Client: The target is the CRISPR type III-B/RAMP module-associated protein Cmr5 from a Candidatus Bathyarchaeota archaeon.

Target sequence: MEALNYPKILVEKFYRLAFNRNFAEAERLLGRIKNRLPKGDWGKGFLAALEGVLAACRTRDDKYVFVNKLPNDKKQLLKAAKDFRLRKESQVSSDFDKGFFTAWEYLAKIMAEGKVKRPS

Starting nanobody, numbered sequentially along the chain: EVQLQESGGGLVQAGGSLRLSCAASGSISSTSNMGWYRQAPGKQREVVAVITFTGTINYVDSVKGRFTISRDNAKNTVYLQMNSLKPEDTAVYYCNVRDPFDPDYDEWGKGTLVTVSS

Consultant: Every structure and change in binding discussed here is a computed prediction, not a measurement.

Client: With P103D in the binder's CDR3, does it become less sticky toward the target?

Consultant: Yes, it is predicted to be less sticky. P103 only grazes target D83 and R87, and the variant has no reliable pose. Aspartate might repel D83, or the loop might miss proline's stiffness. The starting design remains our reference, the best so far.

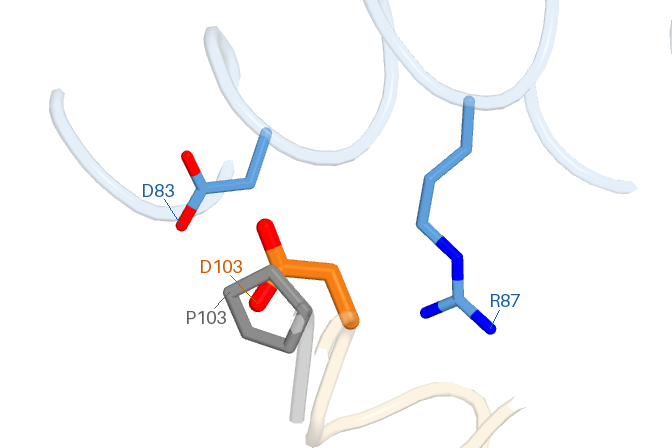
P103D near target D83 and R87, with the old side chain gray, the new one orange and target residues blue. Each close-up shows one of several predicted models, with close polar atoms joined by dashes; a bond that most other predictions lack is treated as absent in the text.

Client: Would swapping the reference for the CDR1 variant S30L improve our hit?

Consultant: No, the prediction is a large setback. S30 brushes target K63, while the leucine variant cannot be placed confidently. A bulky, greasy side chain may suit this polar edge poorly, though so faint a contact explains little.

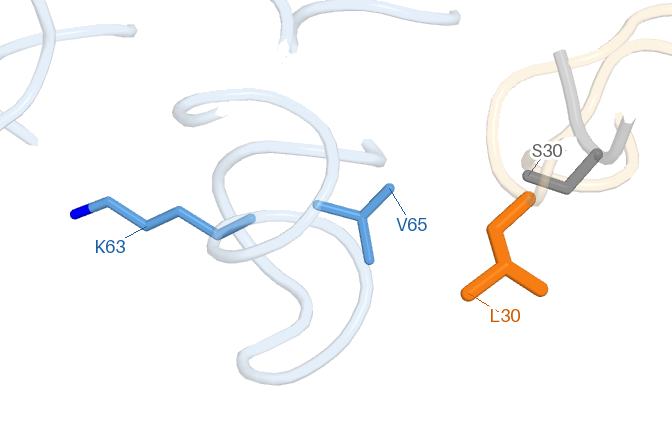
S30L beside target K63 and V65.

Client: Is T31R with D102A likely to make the binder stickier?

Consultant: No, likely far less sticky. In CDR1, T31 hydrogen-bonds to target K69, and in CDR3, D102 makes a backbone hydrogen bond to target R87. Arginine could repel K69, but with an uncertain pose and two substitutions, neither can be singled out.

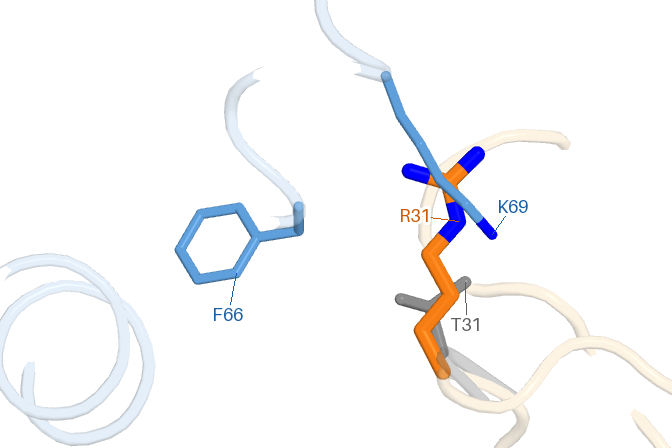
T31R laid onto the earlier design's pose, beside target F66 and K69.

Client: With F53A in CDR2, does the binder lose stickiness?

Consultant: No, it is modelled as about equally sticky. F53 skims target F66, F100 and W104, and alanine makes no lasting contact. The ring apparently adds little in this design, despite its aromatic neighbours. The reference stays.

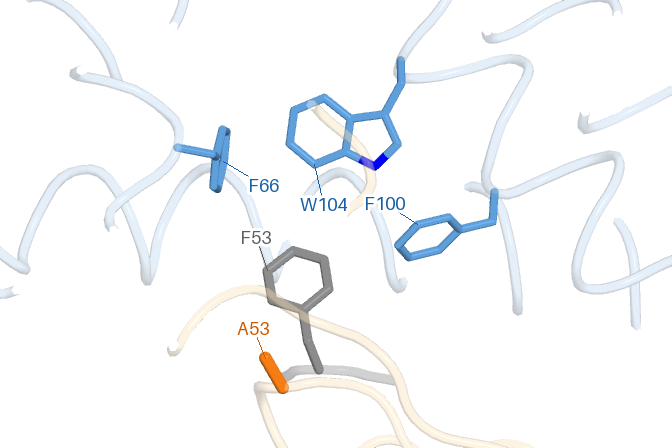
F53A near target F66, F100 and W104.

Client: Would trading the reference for N33T improve our hit?

Consultant: No, a large computed setback. N33 in CDR1 lightly touches target F100, and the variant finds no dependable pose. Threonine branches close to the backbone and might disturb the loop, but the contacts don't account for the loss.

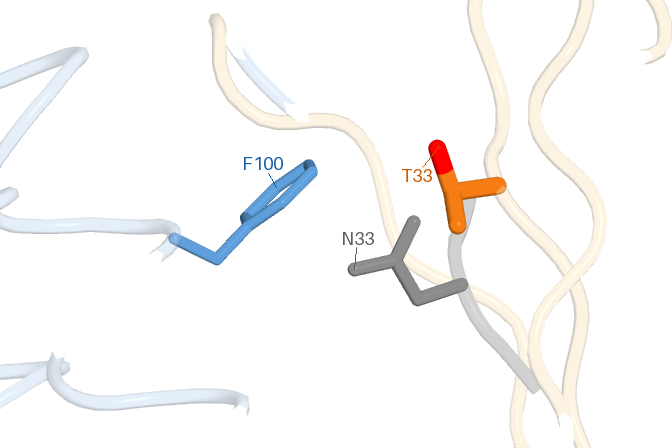
N33T next to target F100.

Client: Are V50R and F101Y together likely to make it stickier?

Consultant: No, likely less sticky. V50 in CDR2 has no steady target contact, whereas binder F101 in CDR3 nestles among target F66, K69, L70, F84 and W104. That mostly hydrophobic pocket may dislike tyrosine's hydroxyl, but the arginine could equally be responsible, and the variant's pose is unresolved.

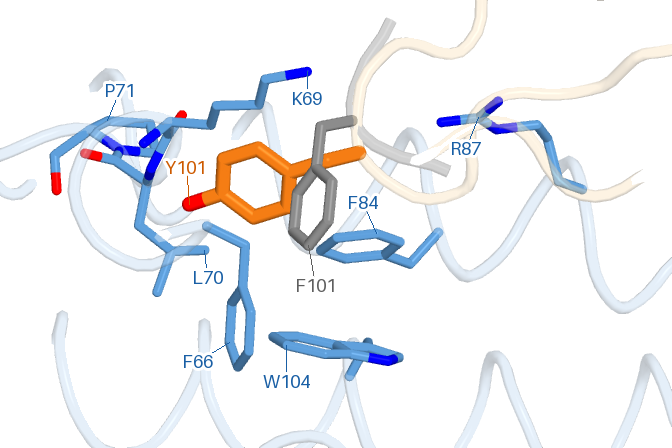
F101Y laid onto the earlier design's pose, among target residues including F66, K69, L70, F84 and W104.

Client: With Y105G in CDR3, does the binder become less sticky?

Consultant: No, it is predicted to become stickier, and this is our new reference. Y105 only grazes target R87, and glycine makes no steady contact. Binder T54 also loses its packing on target G52, as does binder F101 on target L70 and F84. The contacts therefore don't explain the gain; perhaps glycine lets the loop settle more comfortably.

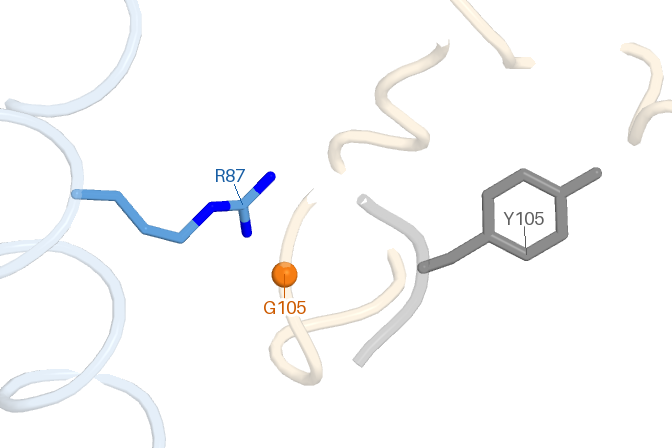
Y105G near target R87, with the old binder laid onto the new pose.

Client: Would adding R98S and D102L to that reference improve our hit?

Consultant: No, a predicted setback. R98 in CDR3 forms a salt bridge with target D97 and rests against target F101. Serine trades both for a hydrogen bond to target R87. L102 keeps the backbone bond to R87, and binder T56 gains packing on target A48. The lost salt bridge is a plausible cause, though this step doesn't isolate it.

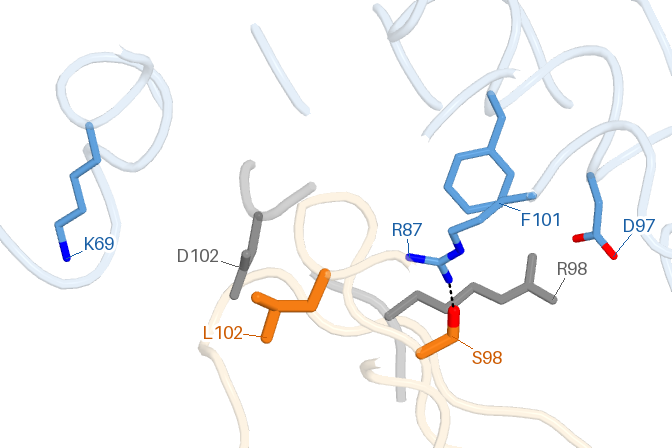
R98S and D102L with target K69, R87, D97 and F101.

Client: Is N58G with R98F likely to make the binder stickier?

Consultant: No, likely far less sticky, with no trustworthy pose. Glycine removes the CDR2 side chain that lies against target F96. Phenylalanine might still meet target F101, but cannot replace R98's charge pairing with target D97. Either loss could matter.

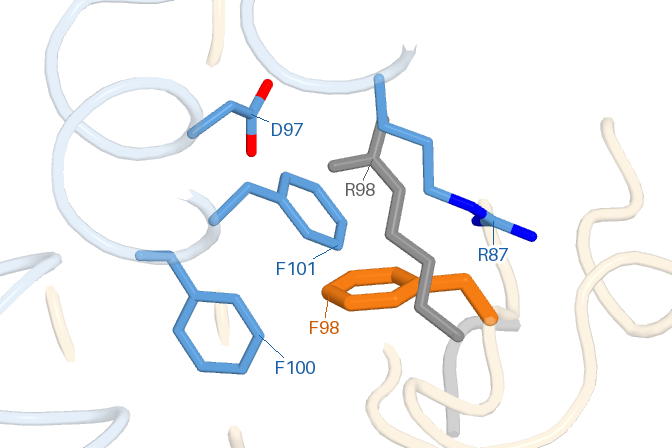
R98F among target R87, D97, F100 and F101.

Client: With F101K, does the binder become less sticky?

Consultant: Yes, much less by prediction. In this reference, binder F101 sits against target V53, A56, F66, K69 and W104. The variant cannot be placed reliably, but lysine would presumably bring a charge into greasy surroundings, right beside the positive K69.

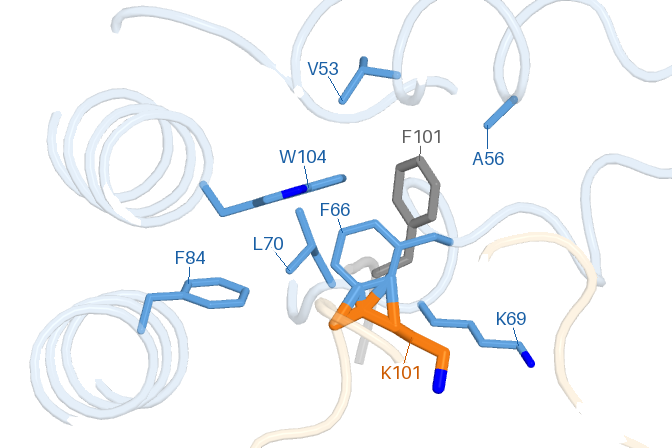
F101K among target residues including V53, A56, F66, K69 and W104.

Client: Would swapping the reference for N58F with P103H improve our hit?

Consultant: No, it is modelled as a lateral change. F58 keeps the contact with target F96 and adds target D41 and K44. Meanwhile, P103's packing against target F84 gives way to a histidine that just brushes target R87. The effects may cancel, or both may be small. Neither substitution is kept.

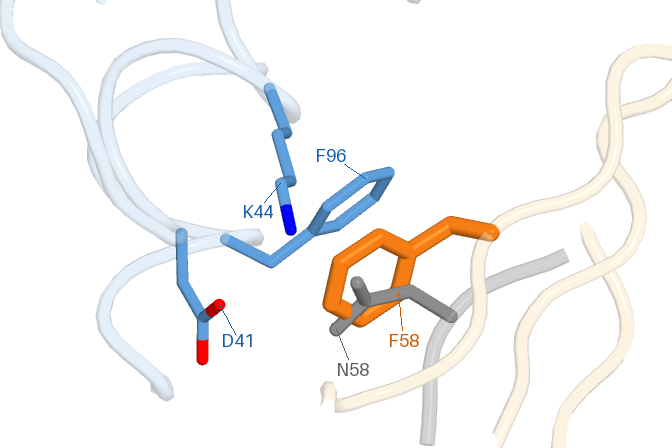
N58F beside target D41, K44 and F96.

Client: Is P100L in CDR3 likely to make the binder stickier?

Consultant: Yes, likely far stickier. Proline touches target F100 and W104. Leucine keeps those, reaches target F84 and F101, and makes a backbone hydrogen bond to target R87. Binder T52 gains packing on target F100, and binder F53 on target F66 and W104, although binder D99 loses its salt bridge to target K69. The larger aliphatic side chain seems to fill this aromatic hollow better. This becomes the reference.

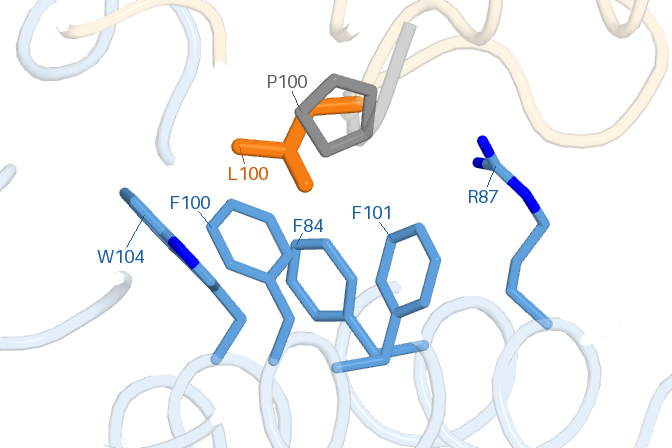
P100L among target F84, R87, F100, F101 and W104, with the old binder laid onto the new pose.

Client: With F101E, does the binder lose stickiness?

Consultant: Yes, it is expected to be less sticky. Binder F101 now contacts target F66, K69, L70, F84 and W104. Glutamate packs only against F66 and forms a salt bridge with K69, while binder S29 and T31 lose their hold on that lysine. New contacts from binder N58 to target D41 and binder L100 to target F66 don't compensate. Filling the pocket appears to matter more than pairing the charge.

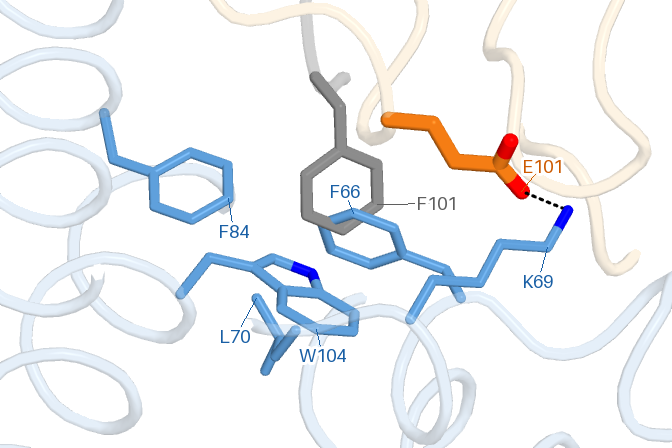
F101E with target F66, K69, L70, F84 and W104.

Client: Would moving to T52S with D99N improve our hit?

Consultant: No, a large predicted setback. T52 in CDR2 leans on target F96 and F100; serine, a methyl group shorter, holds neither. N99 in CDR3 retains the backbone bond to target R87. Binder S29 and T31 lose their hydrogen bonds to target K69, and binder N33 leaves target F100. Framework Y37 and V47 meet target D97 and F96, while binder E46 nears the like-charged target D41. This suggests a shifted binder, which either substitution could cause.

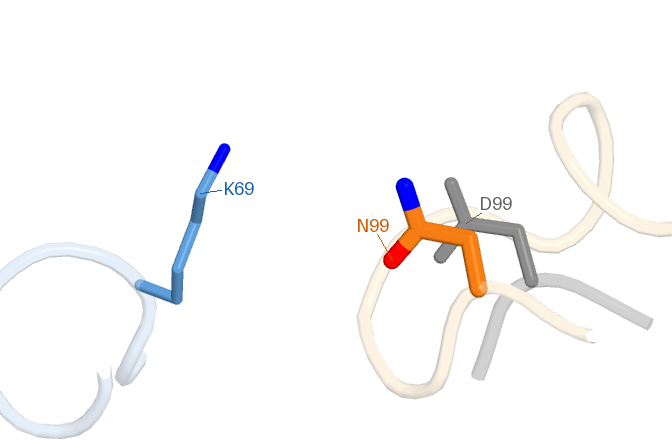
D99N near target K69.

Client: Are T52R and N58R likely to make it stickier?

Consultant: No, likely far less sticky. Both original CDR2 residues lie against target F96, and T52 also meets target F100. Two long, charged side chains probably fit this aromatic surface badly, but no convincing pose emerges, and their effects can't be separated.

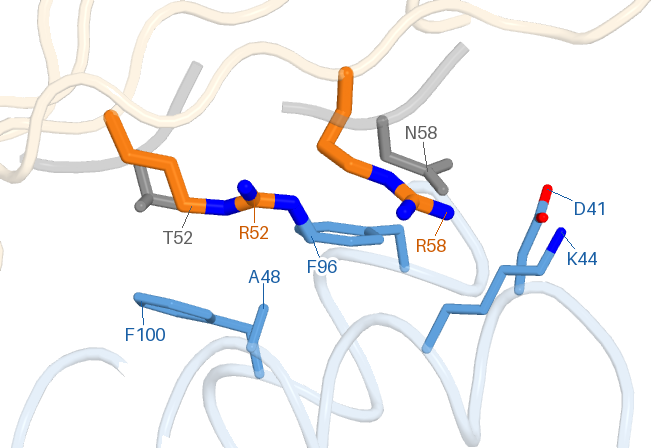
T52R and N58R with target D41, K44, A48, F96 and F100.

Client: With S30A and Y59A, does the binder become less sticky?

Consultant: No, it is computed to be stickier, so both join the reference. In CDR1, A30 skims target D62 and V65 just as serine does, and CDR2 position 59 has no steady contact either way. Binder N58 gains a hydrogen bond to target D41, while binder F53 leaves target F66. The benefit may be indirect, and neither alanine can take sole credit.

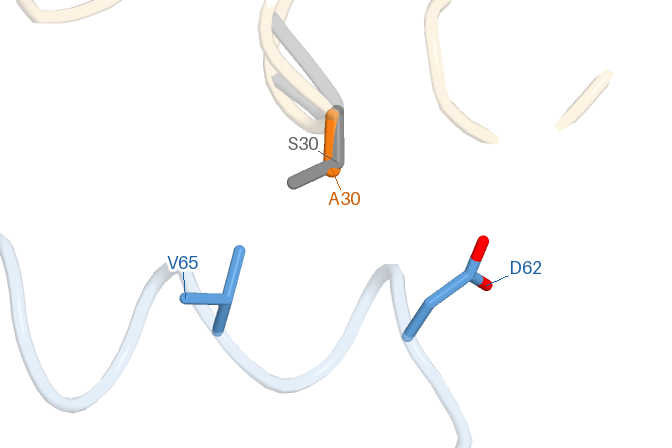
S30A beside target D62 and V65.

Client: Would swapping the reference for V50I improve our hit?

Consultant: No, a predicted setback. Valine and isoleucine both rest on target F96, while binder F53 moves from target K63 to F66. The extra bulk may nudge CDR2, though the contacts offer no clear explanation. Valine stays.

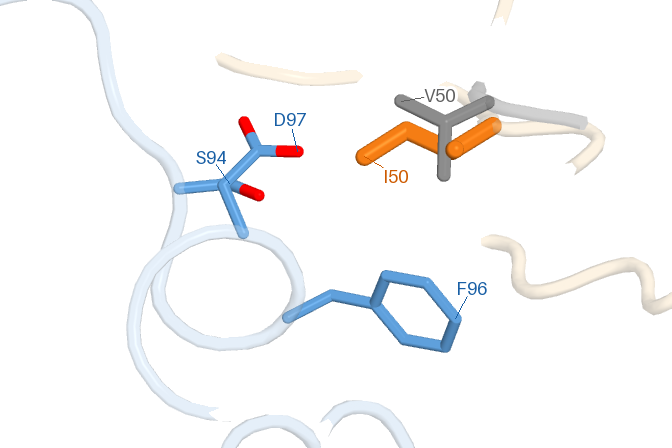
V50I near target S94, F96 and D97.

Client: Which design comes out best overall?

Consultant: The one carrying S30A, Y59A, P100L and Y105G. It is predicted to bind far better than the start, with a confidently modelled interface.

Final sequence: EVQLQESGGGLVQAGGSLRLSCAASGSISATSNMGWYRQAPGKQREVVAVITFTGTINAVDSVKGRFTISRDNAKNTVYLQMNSLKPEDTAVYYCNVRDLFDPDGDEWGKGTLVTVSS

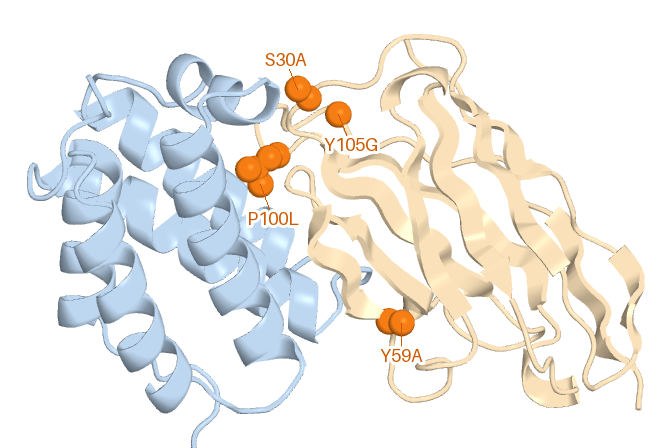
The final complex, with the target pale blue, the binder pale orange and side chains that differ from the start as orange spheres.

Client: So what does this target want from a binder?

Consultant: The predictions favor hydrophobic CDR3 side chains against its aromatic face: leucine at binder position 100 among target F84, F100, F101 and W104, and phenylalanine at 101 against target F66, K69, L70, F84 and W104.

Around that core, they favor keeping the polar anchors. Binder R98 pairs with target D97, and binder S29 and T31 hydrogen-bond to target K69. Target R87 takes backbone bonds from binder D99 and D102, plus a salt bridge from D106. Compact V50 and T52 suit the surface around target F96, although the evidence for T31, T52 and R98 comes from paired substitutions. Small residues are favored at the margins: glycine at binder 105 and, as a pair, alanines at 30 and 59.

The predictions argue against either charge at binder 101, leucine at 30, threonine at 33, aspartate at 103, extra bulk at 50, and paired arginines at 52 and 58.